Side-chain replacements in a minibinder against the CdiA tRNA nuclease domain

Target, a bacterial tRNA nuclease CdiA C-terminal domain-containing protein: MSKKYEVVVKTDLIDSPHDHEMTAAVILAHHFKTNVIFLRPERKKTPDIEANGTKWEVKSPKGDGRKTIDNNLRTARKQSHNIVIDLRRAKLHQKKAEARIRYYLASGPHDIKRLKIITKARKIIDIL

Starting minibinder, 77 residues: MSEEEIEELASRDSEIPLEGMSQEELGKLVIRLVKAAIRQLEEEGRPVDVYIRVVIEEDEEDEDYYTIKIIILRRRR

The site comprised the target strand around Lys3 to Lys10, the following loop, and the helix bearing Asp19, Met22 and Val26. The binder's second strand paired with the target strand, while its second helix covered the loop and helix. All structures and outcomes came from structure prediction, and binding was never measured. Each candidate was built on the incumbent, the best design so far.

1. Val54Trp+Glu58Val. Binder Val54 paired backbones with target Val7 and touched Met22; binder Glu58 bonded to target Lys3, Tyr5 and Lys33. In predicted binding, the candidate was far inferior to the starting design, which stayed. No reliable pose emerged. Tryptophan may have crowded the interface, or valine sacrificed useful polar bonds.

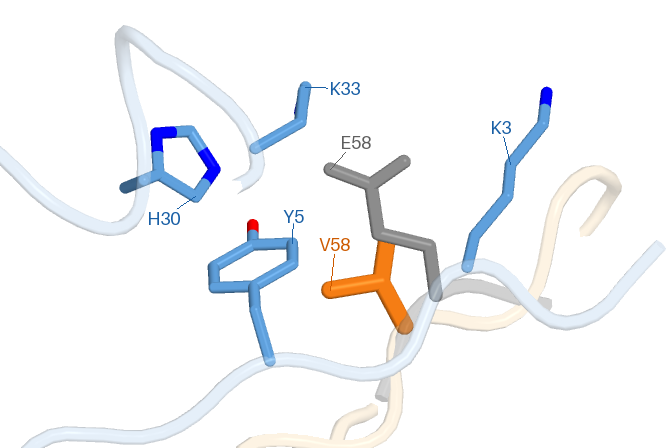
Glu58Val overlaid on the earlier pose near target Lys3, Tyr5, His30 and Lys33, with the old side chain gray, the new orange and target residues blue. Each close-up shows one of several predicted models, with close polar atoms joined by dashes; the text counts only contacts that most of the models share.

2. Val34Phe. This helix valine rested against target Val9 and Ser16. The model suggested higher affinity than before, and the candidate became the incumbent. Phenylalanine kept both contacts and reached target Lys10, Thr11 and Leu13, probably filling space between strand and loop that valine had left open.

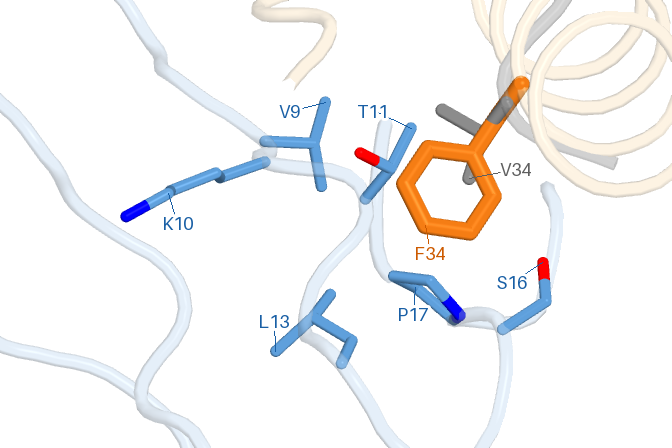
Val34Phe among target Val9, Lys10, Thr11, Leu13, Ser16 and Pro17.

3. Val30Ile+Glu58Asp. Binder Val30 touched target Met22, while the Glu58 carboxylate engaged target Tyr5 and Lys33. The mutant was predicted, with some doubt, to bind less avidly and was set aside. Both positions kept their partners, and binder Val55 gained target Glu6, so the contacts did not explain a decline.

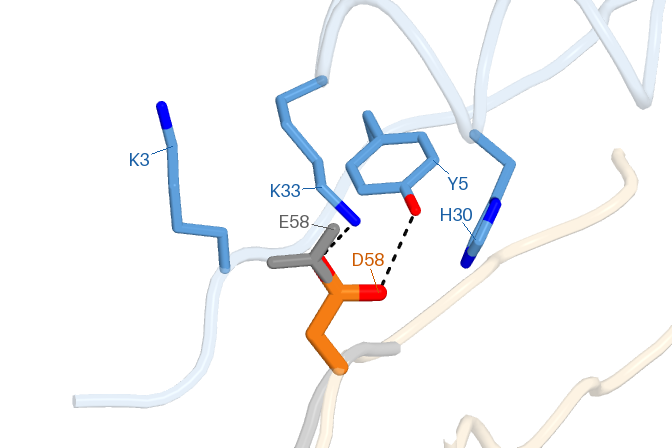
Glu58Asp beside target Lys3, Tyr5, His30 and Lys33.

4. Lys28Glu+Asp49Glu. Binder Lys28 lay against target Asp19, and binder Asp49 formed a salt bridge with target Lys10. Following these replacements, the binder was expected to bind far less tightly, and neither was kept. Glu28 hardly reached target Asp19, Glu49 switched to target Arg40, and packing on the target loop shifted. Charge repulsion, the diverted bridge or both could have been responsible.

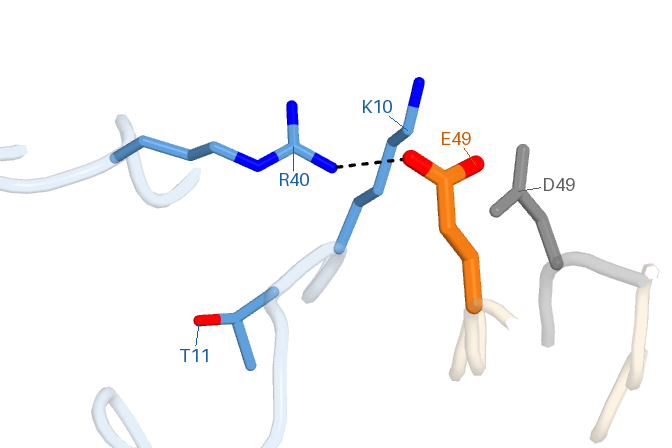
Asp49Glu with target Lys10, Thr11 and Arg40.

5. Lys28Gln+Ile38Ala. These helix positions contacted target Asp19 and Thr11, respectively. The change decreased predicted affinity and was dropped. Glutamine still met Asp19, but alanine only grazed Thr11, which binder Leu41 no longer touched. Thinner packing or the loss of a positive charge near an acid were both plausible causes.

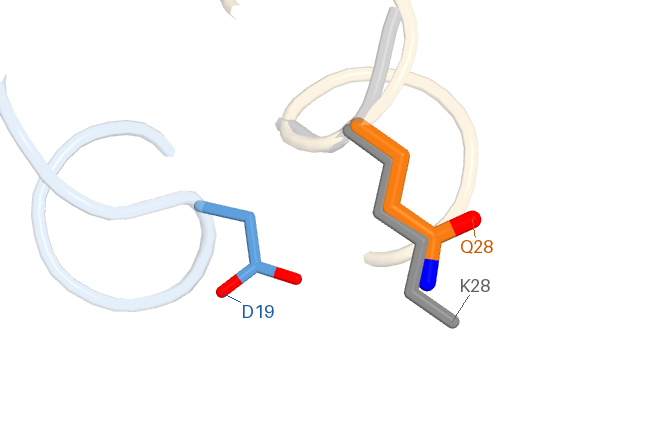
Lys28Gln next to target Asp19.

6. Glu58Ala. The glutamate hydrogen-bonded to target Tyr5 and paired its charge with Lys33. Modelled binding was severely impaired, and the incumbent stood. Alanine retained the backbone bond to target Lys3 and the packing against Tyr5, suggesting that the missing polar side-chain bonds mattered.

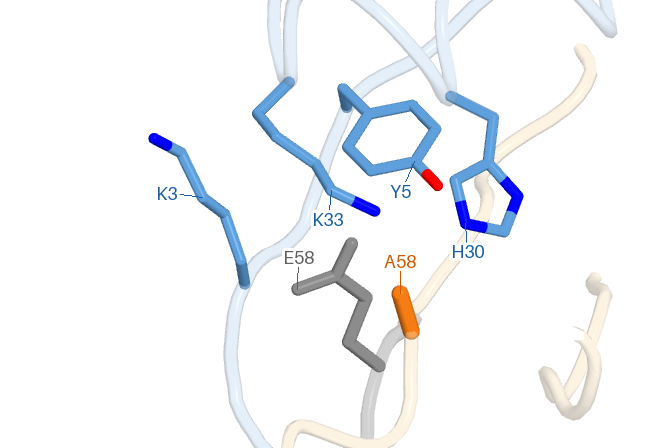
Glu58Ala beside target Lys3, Tyr5, His30 and Lys33.

7. Ile56Val. This strand isoleucine met target Tyr5 through both backbone and side chain. Valine made the binder far inferior in predicted binding and was rejected. Both Tyr5 contacts survived, though binder Leu41 lost target Thr11. The contacts hardly explained so large an effect; perhaps the shorter side chain left a cavity.

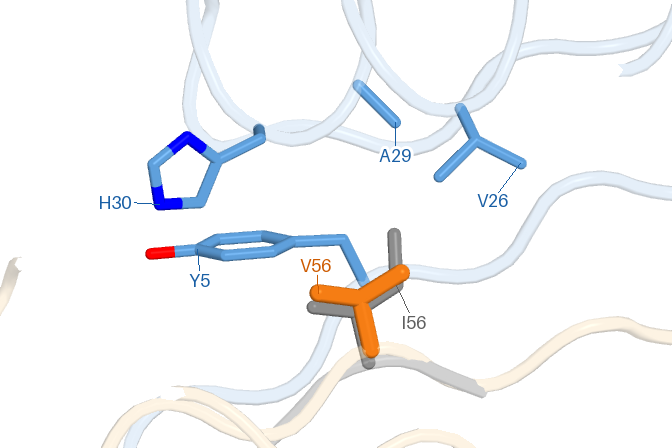
Ile56Val with target Tyr5, Val26, Ala29 and His30.

8. Val50Tyr. Near the start of the binder's pairing strand, valine held target Thr11 through backbone hydrogen bonds and packing. The model suggested much lower affinity, so valine stayed. Tyrosine lost these contacts and merely brushed target Leu13, while binder Phe34 and Ile38 also left Thr11. The ring was probably too bulky for this corner.

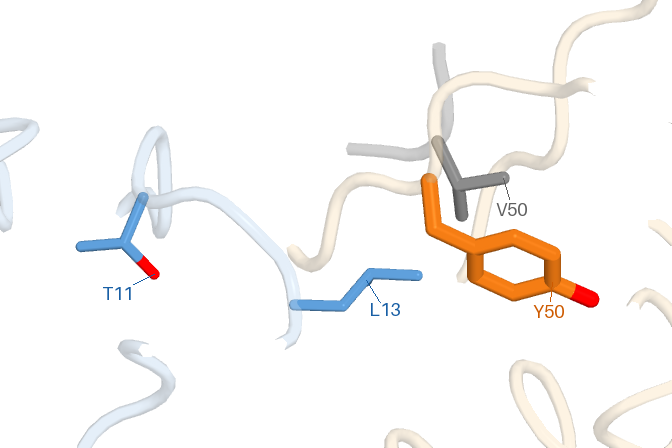
Val50Tyr near target Thr11 and Leu13.

9. Arg53Glu. This strand arginine lay across target Val8 and formed a salt bridge with Glu6. The mutant was expected to bind far less avidly and was discarded. Glutamate still touched Val8 but put a negative charge beside Glu6, likely turning attraction into repulsion.

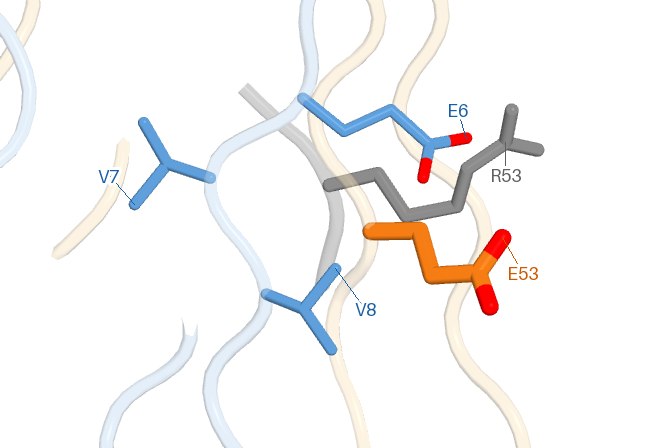
Arg53Glu opposite target Glu6, Val7 and Val8.

10. Glu58Asp. The glutamate, bonded to target Lys3, Tyr5 and Lys33, was this time shortened on its own. Following the replacement, the binder was predicted to bind more tightly and became the incumbent. Aspartate kept the same contacts, perhaps with less flexibility to give up on binding. In hindsight, this implicated Val30Ile in candidate 3.

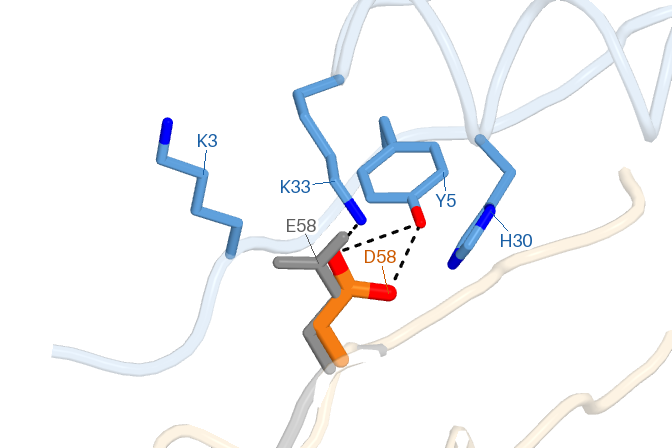
Glu58Asp with target Lys3, Tyr5, His30 and Lys33.

11. Gln23Pro+Glu63Thr. Binder Gln23 made a backbone hydrogen bond with target Thr23, and binder Glu63, on the third strand, scarcely reached target His30. The change increased computed affinity and was carried forward. Proline kept the bond and leaned on target Arg122; threonine made backbone hydrogen bonds with target His30 and Lys33. Binder Glu24 also gained a salt bridge to target Arg88. Proline often suits the start of a helix, but either replacement could have supplied the benefit.

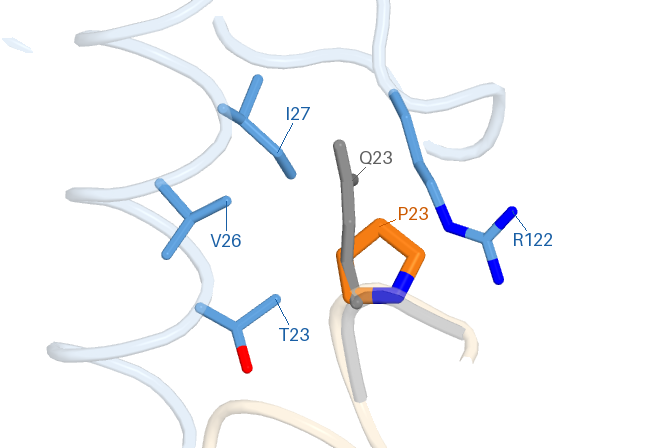
Gln23Pro among target Thr23, Val26, Ile27 and Arg122.

12. Gly27Ser. This helix glycine faced target Asp19, Met22 and Thr23 with little contact. Predicted binding was impaired, and glycine remained. Serine touched target Met22 and hydrogen-bonded to Thr23, but binder Pro23, Lys28 and Ile31 each lost an interaction. Even a small side chain may have nudged the helices out of position.

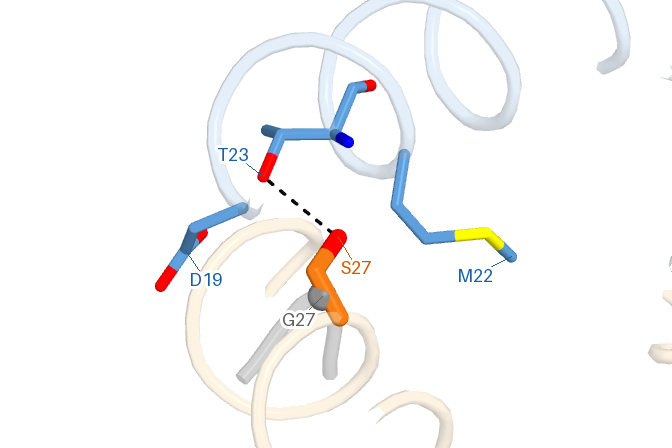
Gly27Ser facing target Asp19, Met22 and Thr23.

13. Val55Ile. This strand valine rested on target Lys4. In modelled binding, the candidate was inferior to the incumbent and was dropped. Isoleucine left Lys4 and only skimmed target Tyr5 and Glu6, while binder Glu57 lost its bond to target Ser2. The added bulk possibly disturbed how the strands lay together.

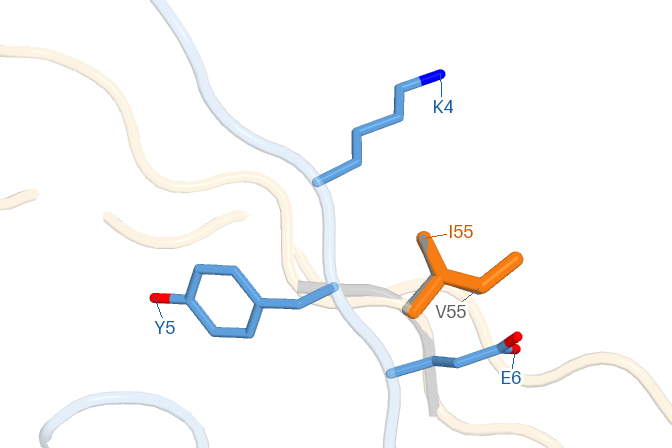
Val55Ile alongside target Lys4, Tyr5 and Glu6.

14. Tyr51Thr+Asp64Pro. Binder Tyr51 touched and hydrogen-bonded to target Lys10; binder Asp64 was only marginally in contact with target His30. The model suggested higher affinity, and both replacements joined the incumbent. Threonine touched Lys10 without the bond, and proline settled against His30. Binder Val48 gained target Thr11 and binder Pro23 gained target Ile27, apparently outweighing packing lost elsewhere. Neither replacement was tested alone.

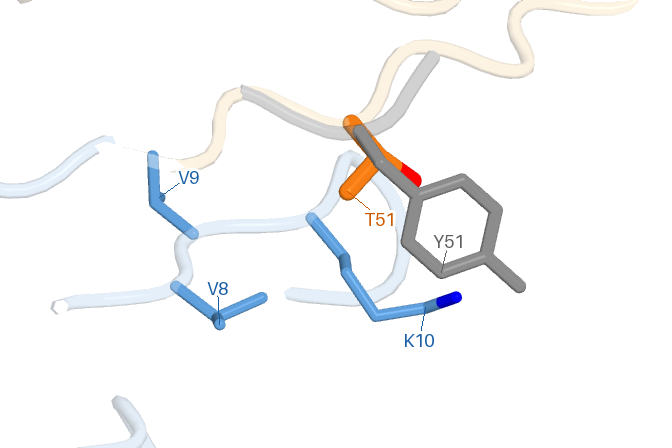
Tyr51Thr opposite target Val8, Val9 and Lys10.

15. Lys35Arg+Asp58Asn. Binder Lys35 grazed target Ser16, while binder Asp58 bonded to target Lys3, Tyr5, His30 and Lys33. The mutant was expected to bind about as well as the incumbent, which was retained. Arginine hydrogen-bonded to Ser16. Asparagine kept the Tyr5 and His30 bonds but lost the Lys33 salt bridge and Lys3 pairing. Either those were dispensable or arginine compensated.

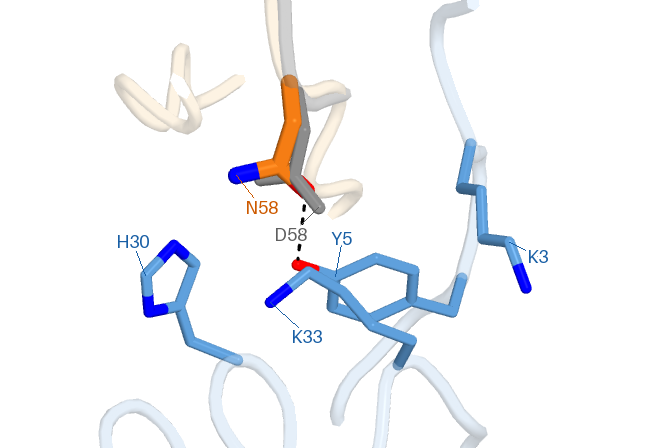
Asp58Asn beside target Lys3, Tyr5, His30 and Lys33.

16. Val54His. In mid-strand, valine paired with target Val7 and touched Met22. Following the replacement, the binder was predicted to bind far less tightly, and the incumbent stood. As with the tryptophan-containing candidate, no dependable pose was found, suggesting that this position had little room for a ring.

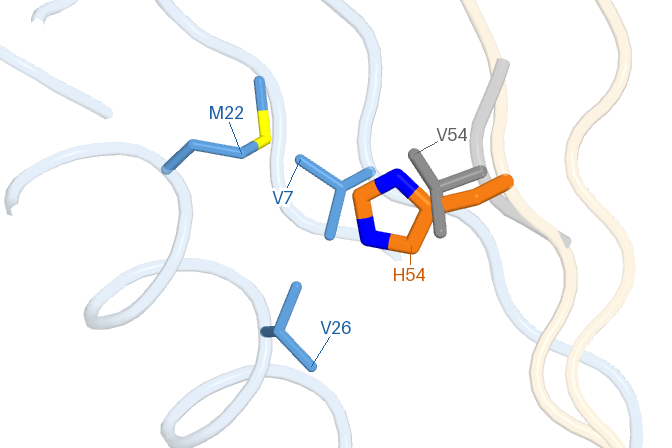
Val54His near target Val7, Met22 and Val26.

The best design was candidate 14, carrying Gln23Pro+Val34Phe+Tyr51Thr+Glu58Asp+Glu63Thr+Asp64Pro. Its interface was confidently modelled, and its predicted binding was far better than that of the starting design.

Final sequence: MSEEEIEELASRDSEIPLEGMSPEELGKLVIRLFKAAIRQLEEEGRPVDVTIRVVIEDDEEDTPYYTIKIIILRRRR

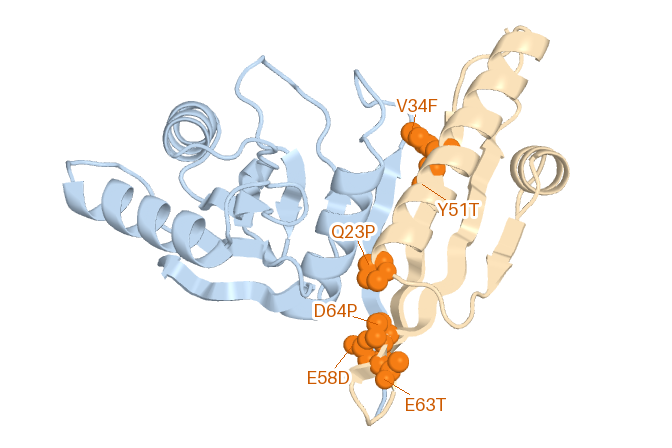
The whole final complex, with the target pale blue, the binder pale orange and side chains differing from the start as orange spheres.

The predictions favored a binder strand paired along target Lys3 to Thr11, with closely sized aliphatic side chains: valine at binder positions 50, 54 and 55, and isoleucine at 56. They also favored a positive residue at 53 opposite target Glu6 and a hydrogen-bonding one at 58 for target Tyr5, with aspartate preferred to glutamate. On the binder helix, they favored phenylalanine at 34, glycine at 27 and probably valine at 30. Support for binder Pro23, Thr51, Thr63 and Pro64, and for keeping Lys28, Ile38 and Asp49, came only from paired replacements. The predictions disfavored rings at binder positions 50 and 54, an acid at 53, alanine at 58, and even a one-carbon gain at 55 or loss at 56.